Side-chain swaps in a minibinder against a bacterial nitroreductase

Target, bacterial nitroreductase: MDLASADALLTTTRAVRKRLDFSRPVARETVLECVRISQQAPTGGNSQSWRWIIVDDADKRKEVAKLFQDAIGTRFTEASNAAKAAGNDQSARVYAGAQYLVDRFHEVPIHAIACLEGAFPPEFAAMAGSSIYPAVWSFQLALRARGLGSTLTTGLGMVSQEEKTRVLGIPDDVTVYALLPVAYTIGTDFKPAARPPAESIVHWNGW

Starting minibinder: DEELKNFMKEFLMDYKDDFEDLKSEPVLDNESYMNRLLEDFKKFLKEKGYDSDGLTFEEFKELFEEVYKELYEN

All structures were computer models, and every effect on binding was predicted from them rather than measured.

Variant 1. Predicted affinity after L22K/D40I stood far below that of the parent, the starting design. Binder loop residue Leu22 had rested against target Arg19, Gly187, Asp189 and Phe190, and Asp40, in binder helix 3, had formed a salt bridge with target Arg104. The variant could not be placed reliably. Bringing a positive charge near Arg19 and removing the acid facing Arg104 were both plausible causes.

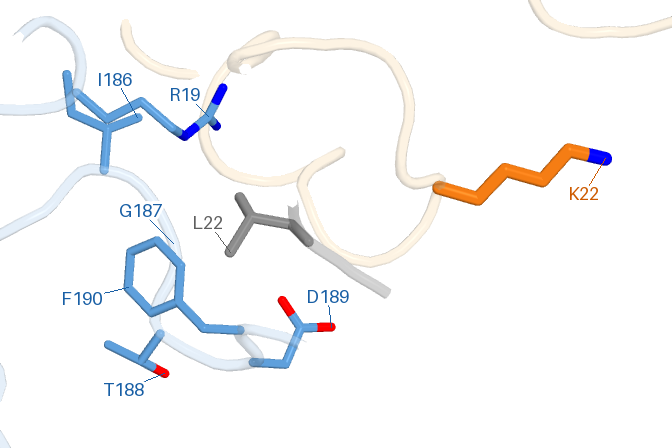
L22K, laid onto the earlier design's pose, near target Arg19, Asp189 and Phe190, with the old side chain gray, the new one orange and target residues blue. Dashes in these pictures mark polar contacts in a single prediction; the text goes by what most predictions agree on, which may be fewer bonds.

Variant 2. K23N/R36F left the modelled hold on the target much looser, with no dependable pose. Binder Lys23 had made a backbone hydrogen bond with target Asp189. Arg36, in helix 3, had lain against target Phe22 and hydrogen-bonded to Tyr100 and the backbone of Lys18 and Leu20, bonds that a phenyl ring cannot supply.

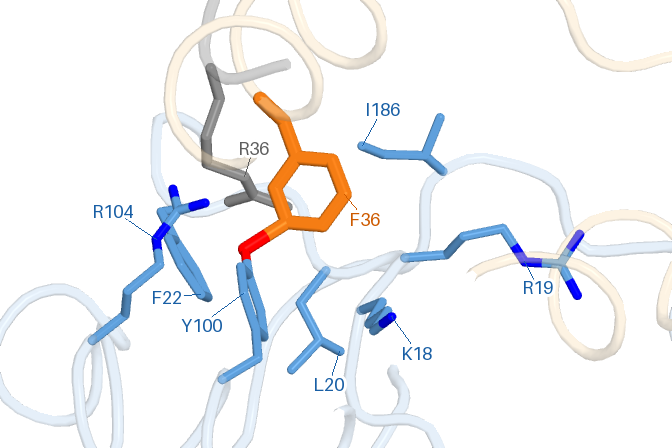
R36F among target Lys18, Leu20, Phe22, Tyr100 and Arg104.

Variant 3. With D18E/K23N, the binder was predicted to grip the target worse. Glu18, in helix 1, still touched target Lys18 and Arg19. Asn23 kept the backbone bond to target Asp189 and added another, but binder Ser24 lost its bonds to that residue. Since a pose survived K23N here, R36F seemed the likelier source of the collapse in variant 2.

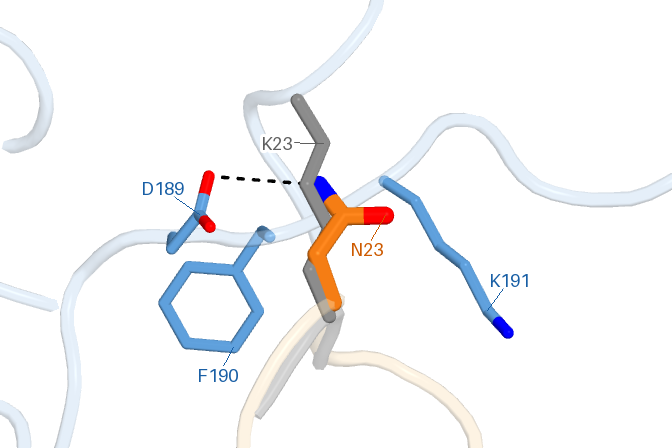
K23N beside target Asp189, Phe190 and Lys191.

Variant 4. With D17N/L22F, the binder held the target less firmly in the model. In helix 1, Asn17 replaced a salt bridge to target Arg93 with a neutral hydrogen bond, probably a weaker attraction. Binder Phe22 reached the same residues as leucine had, so its extra bulk found no new partner.

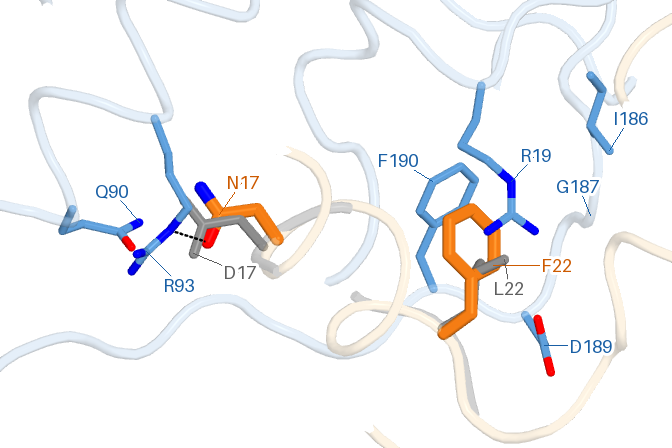
D17N/L22F with target Arg19, Arg93, Asp189 and Phe190.

Variant 5. The next pair, K23E/E25Q, tended to worsen predicted binding. Binder Glu23 preserved the backbone bond to target Asp189, though it put an acid beside an acid. In helix 2, Gln25 gave up the salt bridge from Glu25 to target Arg19 and found no lasting contact. Either change of charge could have contributed.

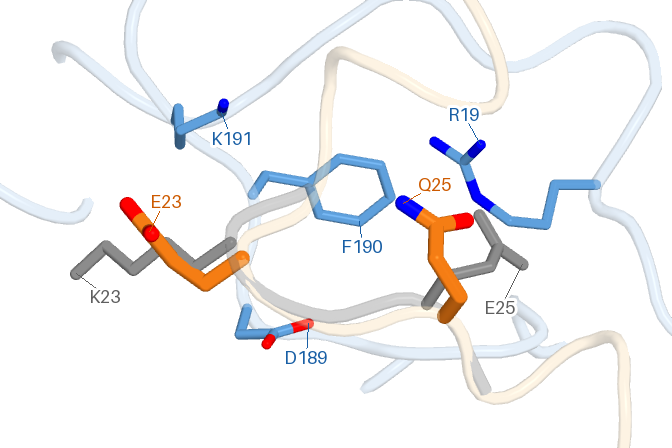
K23E/E25Q near target Arg19, Asp189 and Lys191.

Variant 6. Computed affinity after D14N/E25N fell below the parent's. Asn14, in helix 1, retained the backbone hydrogen bond to target Lys18, whereas Asn25 only grazed target Arg19. Binder Asp21 moved its salt bridge from target Arg14 to Arg19, which apparently did not make up for the two acids removed.

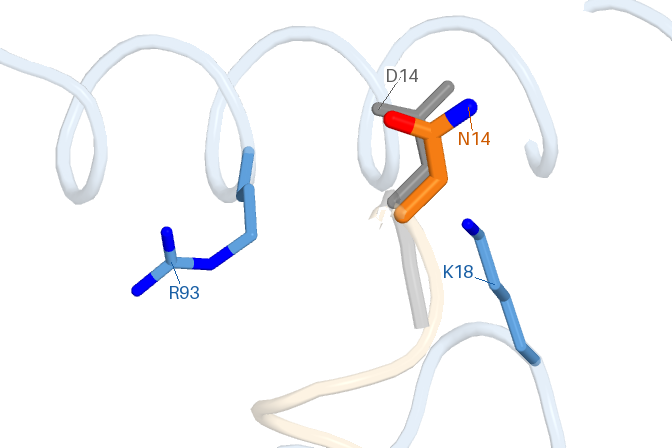
D14N near target Lys18 and Arg93.

Variant 7. S24T/R36Y left the predicted hold far looser. Thr24, in helix 2, lost the serine's hydrogen bonds to target Asp189. Binder Tyr36 still met target Phe22 and bonded to Glu107, but no longer to Lys18, Leu20 or Tyr100. A single hydroxyl seemed a poor substitute for the several donors of arginine.

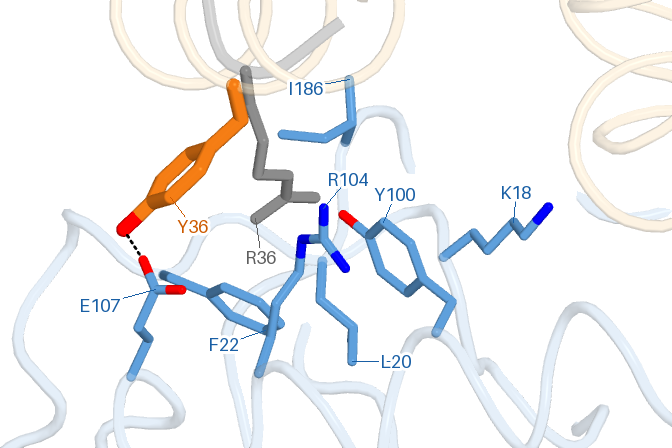
R36Y among target Lys18, Leu20, Phe22, Tyr100 and Glu107.

Variant 8. With N30H/D40G, the expected grip was much worse, and the model settled on no trustworthy arrangement. Binder loop residue Asn30 had only brushed target Asp21 and Ile186. Gly40 was the stronger suspect, since it removed the acid facing target Arg104 and glycine tends to destabilize helices.

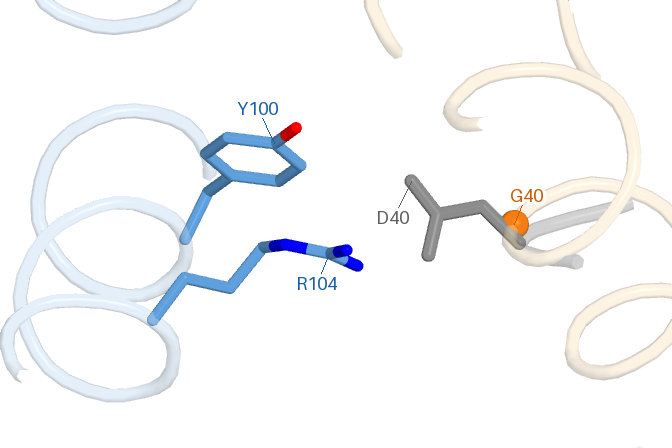
D40G, laid onto the earlier design's pose, opposite target Tyr100 and Arg104.

Variant 9. With K16H/R36L, the binder was predicted to hold the target far less firmly, and its placement was uncertain. Lys16, in helix 1, had leaned on target Arg93. Leucine at binder position 36 offered no side-chain hydrogen bonds, again suggesting that hydrophobic surface alone could not replace arginine.

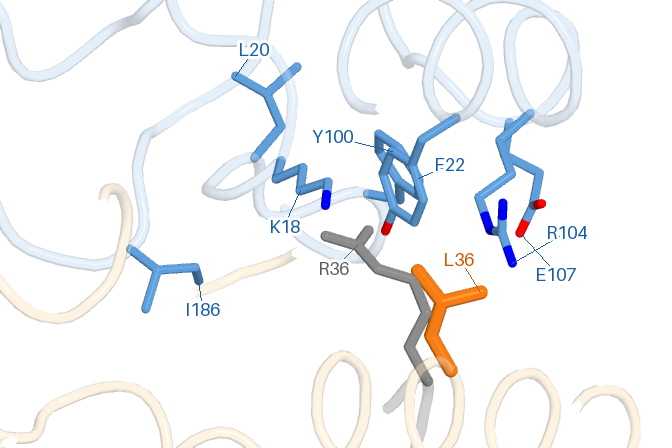
R36L near target Lys18, Leu20, Phe22 and Tyr100.

Variant 10. S32N/E39R, both in helix 3, improved predicted binding, and this variant became the parent. Asn32 kept the hydrogen bond to target Ser23 and fitted more closely against it. Glu39 had scarcely reached target Arg104, whereas Arg39 formed a salt bridge with target Glu107 despite the like charge of Arg104 nearby. Binder Asp21 also switched from target Arg14 to Arg19. The benefit could not be assigned to either swap.

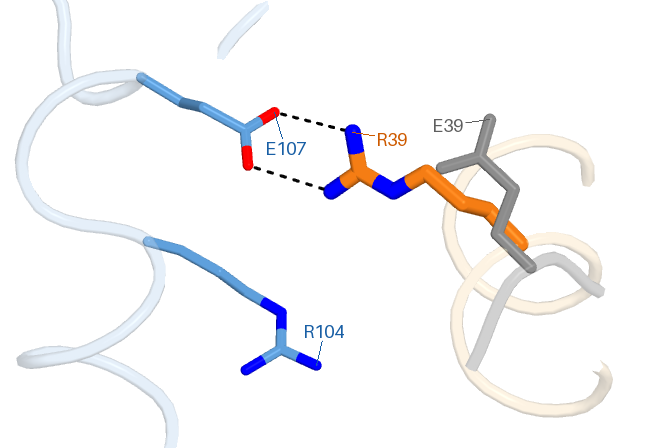
E39R beside target Arg104 and Glu107.

Variant 11. Predicted affinity after S24N/N30Y stood far below that of the new parent, and no reliable complex emerged. Binder Ser24 had hydrogen-bonded to target Asp189, while Asn30 had lightly touched Ile186. Both replacements were larger, so crowding was possible. As in variant 7, loss of the small serine accompanied a steep decline.

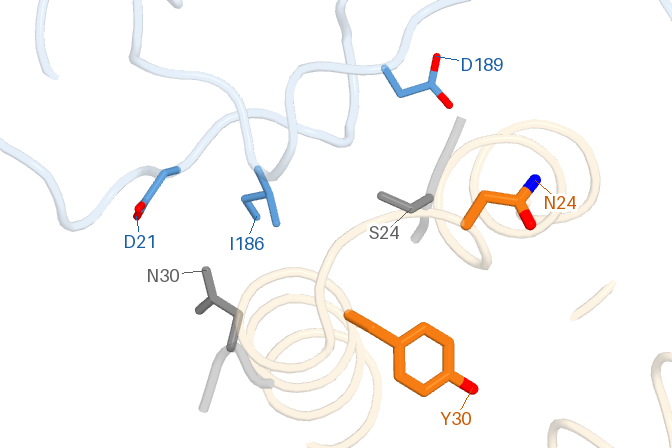
S24N/N30Y near target Asp21, Ile186 and Asp189.

Variant 12. L22H/P26H left the modelled hold about as it was, and the parent was retained. Binder His22 lost contact with target Gly187 and Phe190 but hydrogen-bonded to Arg19 and Asp189. In helix 2, His26 lay against target Gly187, where proline had met Ile186. New polar bonds may have offset the lost packing and the lost salt bridge from binder Asp21 to target Arg19.

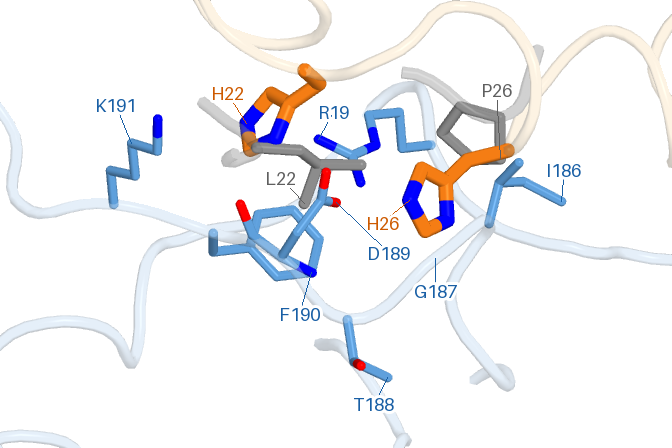
L22H/P26H with target Arg19, Ile186, Gly187 and Asp189.

Variant 13. With E25F/D40V, the computed grip was far worse, and the binder found no convincing position. Binder Glu25 had paired with target Arg19, and Asp40 with target Arg104 and Tyr100. Hydrophobic side chains could reproduce none of these polar interactions, a likely reason for the decline.

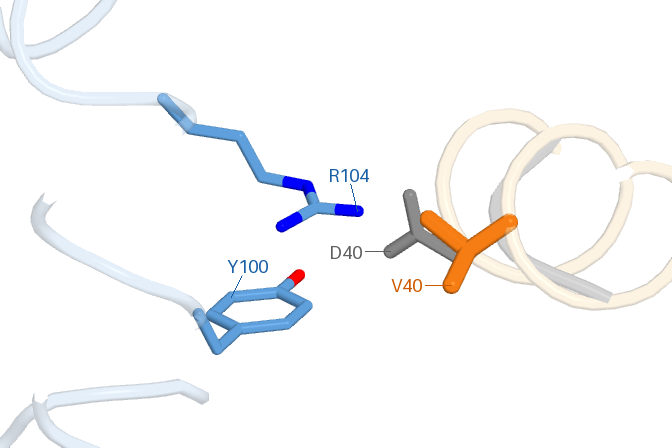
D40V opposite target Tyr100 and Arg104.

Variant 14. With L22G/K23R, the binder held the target much less firmly in the prediction. Binder Gly22 made no persistent contact, and Arg23 lost the backbone bond to target Asp189, remaining only just in touch. Binder Glu20 also lost its backbone bond to target Lys191. Removing the leucine side chain may have loosened the whole loop.

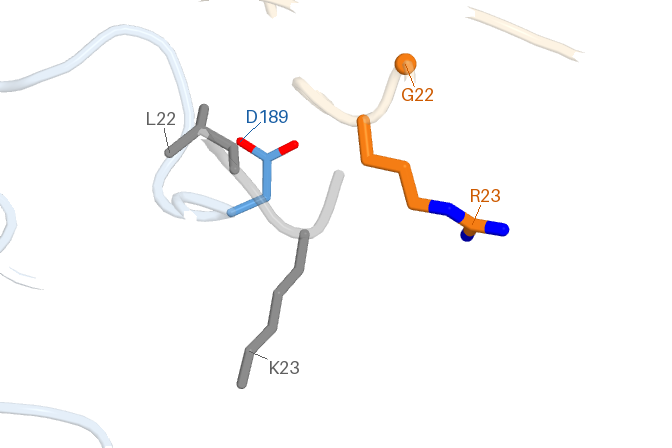
L22G/K23R near target Asp189, with the old binder laid onto the new pose.

Variant 15. The conservative pair Y15F/L22I tended to worsen predicted binding. Phe15, in helix 1, still lay against target Lys18, and Ile22 kept the leucine's partners. Binder Asp21 returned from target Arg19 to Arg14, but the contacts did not clearly explain the loss.

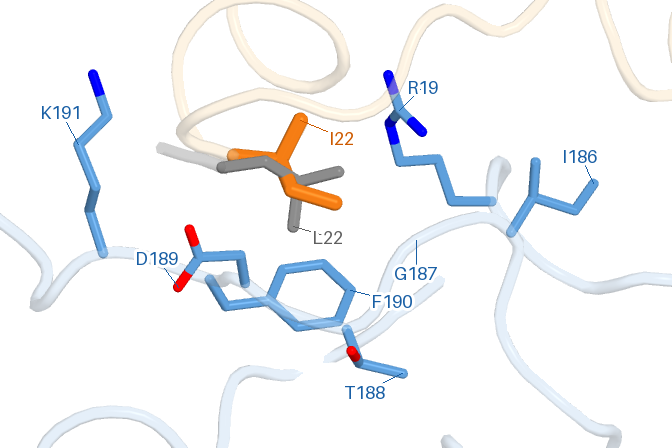
L22I among target Arg19, Gly187, Asp189 and Phe190.

Variant 16. Predicted affinity after P26T/K46S stood far above that of the parent, which this variant replaced. Binder Thr26 only skimmed target Ile186 and Gly187, and position 46, in helix 3, had no stable target contact before or after. Elsewhere, binder Asn30 gained a hydrogen bond to target Asp21, and binder Asp18 shifted from target Lys18 to Arg19. Direct contacts did not account for so large a gain; replacing the rigid proline may have let the binder settle differently.

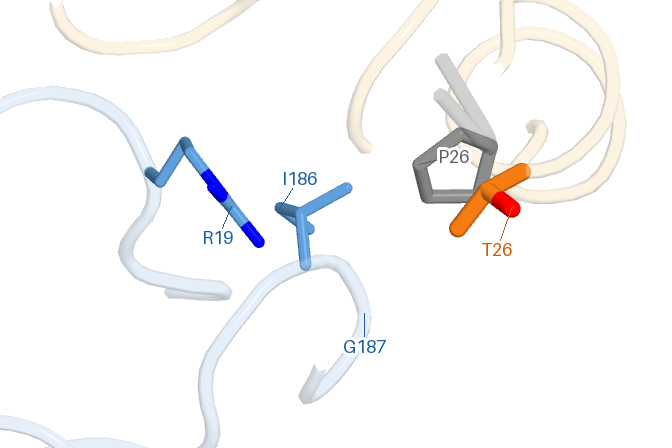
P26T near target Arg19, Ile186 and Gly187.

Variant 17. L22D/D40W left the expected hold far looser, with no credible pose. In this parent, binder Leu22 lay against target Arg19, and Asp40 bonded to target Tyr100 and Arg104. Aspartate at 22 offered charge but little packing surface, while tryptophan at 40 put a large neutral ring in place of the acid.

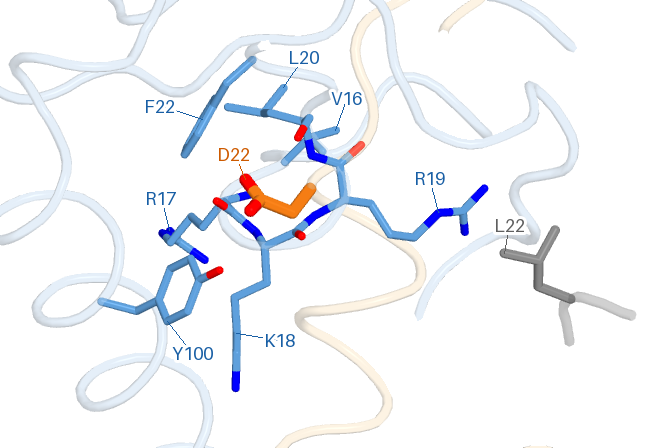
L22D, laid onto the earlier design's pose, near target Lys18, Arg19 and Leu20.

Variant 18. With D18E/K48N, the predicted grip was about the same, and the parent was kept. Binder Glu18 preserved the contact and backbone hydrogen bond with target Arg19 and also reached Lys18. Position 48, in helix 3, made no sustained contact as either residue. The apparent tolerance of D18E hinted that K23N had caused the loss in variant 3, although the parents differed.

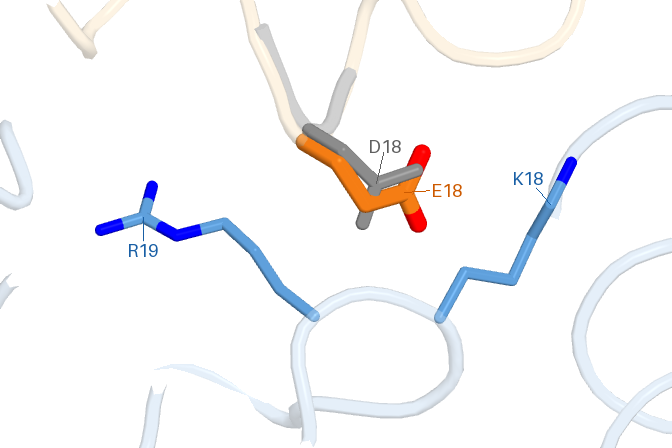
D18E beside target Lys18 and Arg19.

The best design was variant 16, carrying P26T/S32N/E39R/K46S. It had a confidently modelled interface and was predicted to bind far better than the starting design.

Final minibinder: DEELKNFMKEFLMDYKDDFEDLKSETVLDNENYMNRLLRDFKKFLSEKGYDSDGLTFEEFKELFEEVYKELYEN

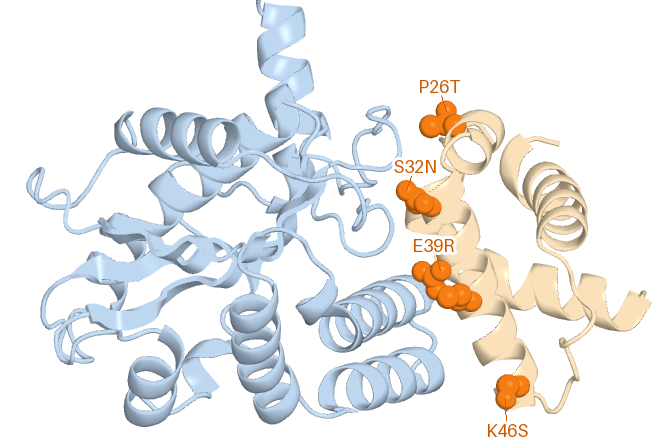
The final complex, with the target pale blue, the binder pale orange and side chains that differ from the start as orange spheres.

Overall, the predictions favored a polar binder suited to a largely basic target surface, though paired swaps made each positional preference an inference. The clearest anchors were in helix 3: arginine at 36, to bond with target Tyr100 and the backbone of Lys18 and Leu20, and aspartate at 40, facing target Tyr100 and Arg104. Every variant that replaced either fared far worse. In the final model, binder Asp17 paired with target Arg93, Asp18 and Leu22 met Arg19, and Tyr15 and Tyr33 lay against Lys18 and Ile186. Binder Asn30 and Asn32 supplied hydrogen bonds to target Asp21 and Ser23.

The predictions also favored Asn32 together with Arg39, and Thr26 together with Ser46, and appeared to tolerate glutamate at 18. At 22 they favored leucine, matched only by histidine alongside His26. They disfavored charge or glycine at 22, neutralizing the acids at 17 and 25, and replacing Lys23 or Ser24, although residues 23 to 25 were not among the final model's main contacts. Above all, they argued against trading the charged side chains at 36 and 40 for hydrophobic ones.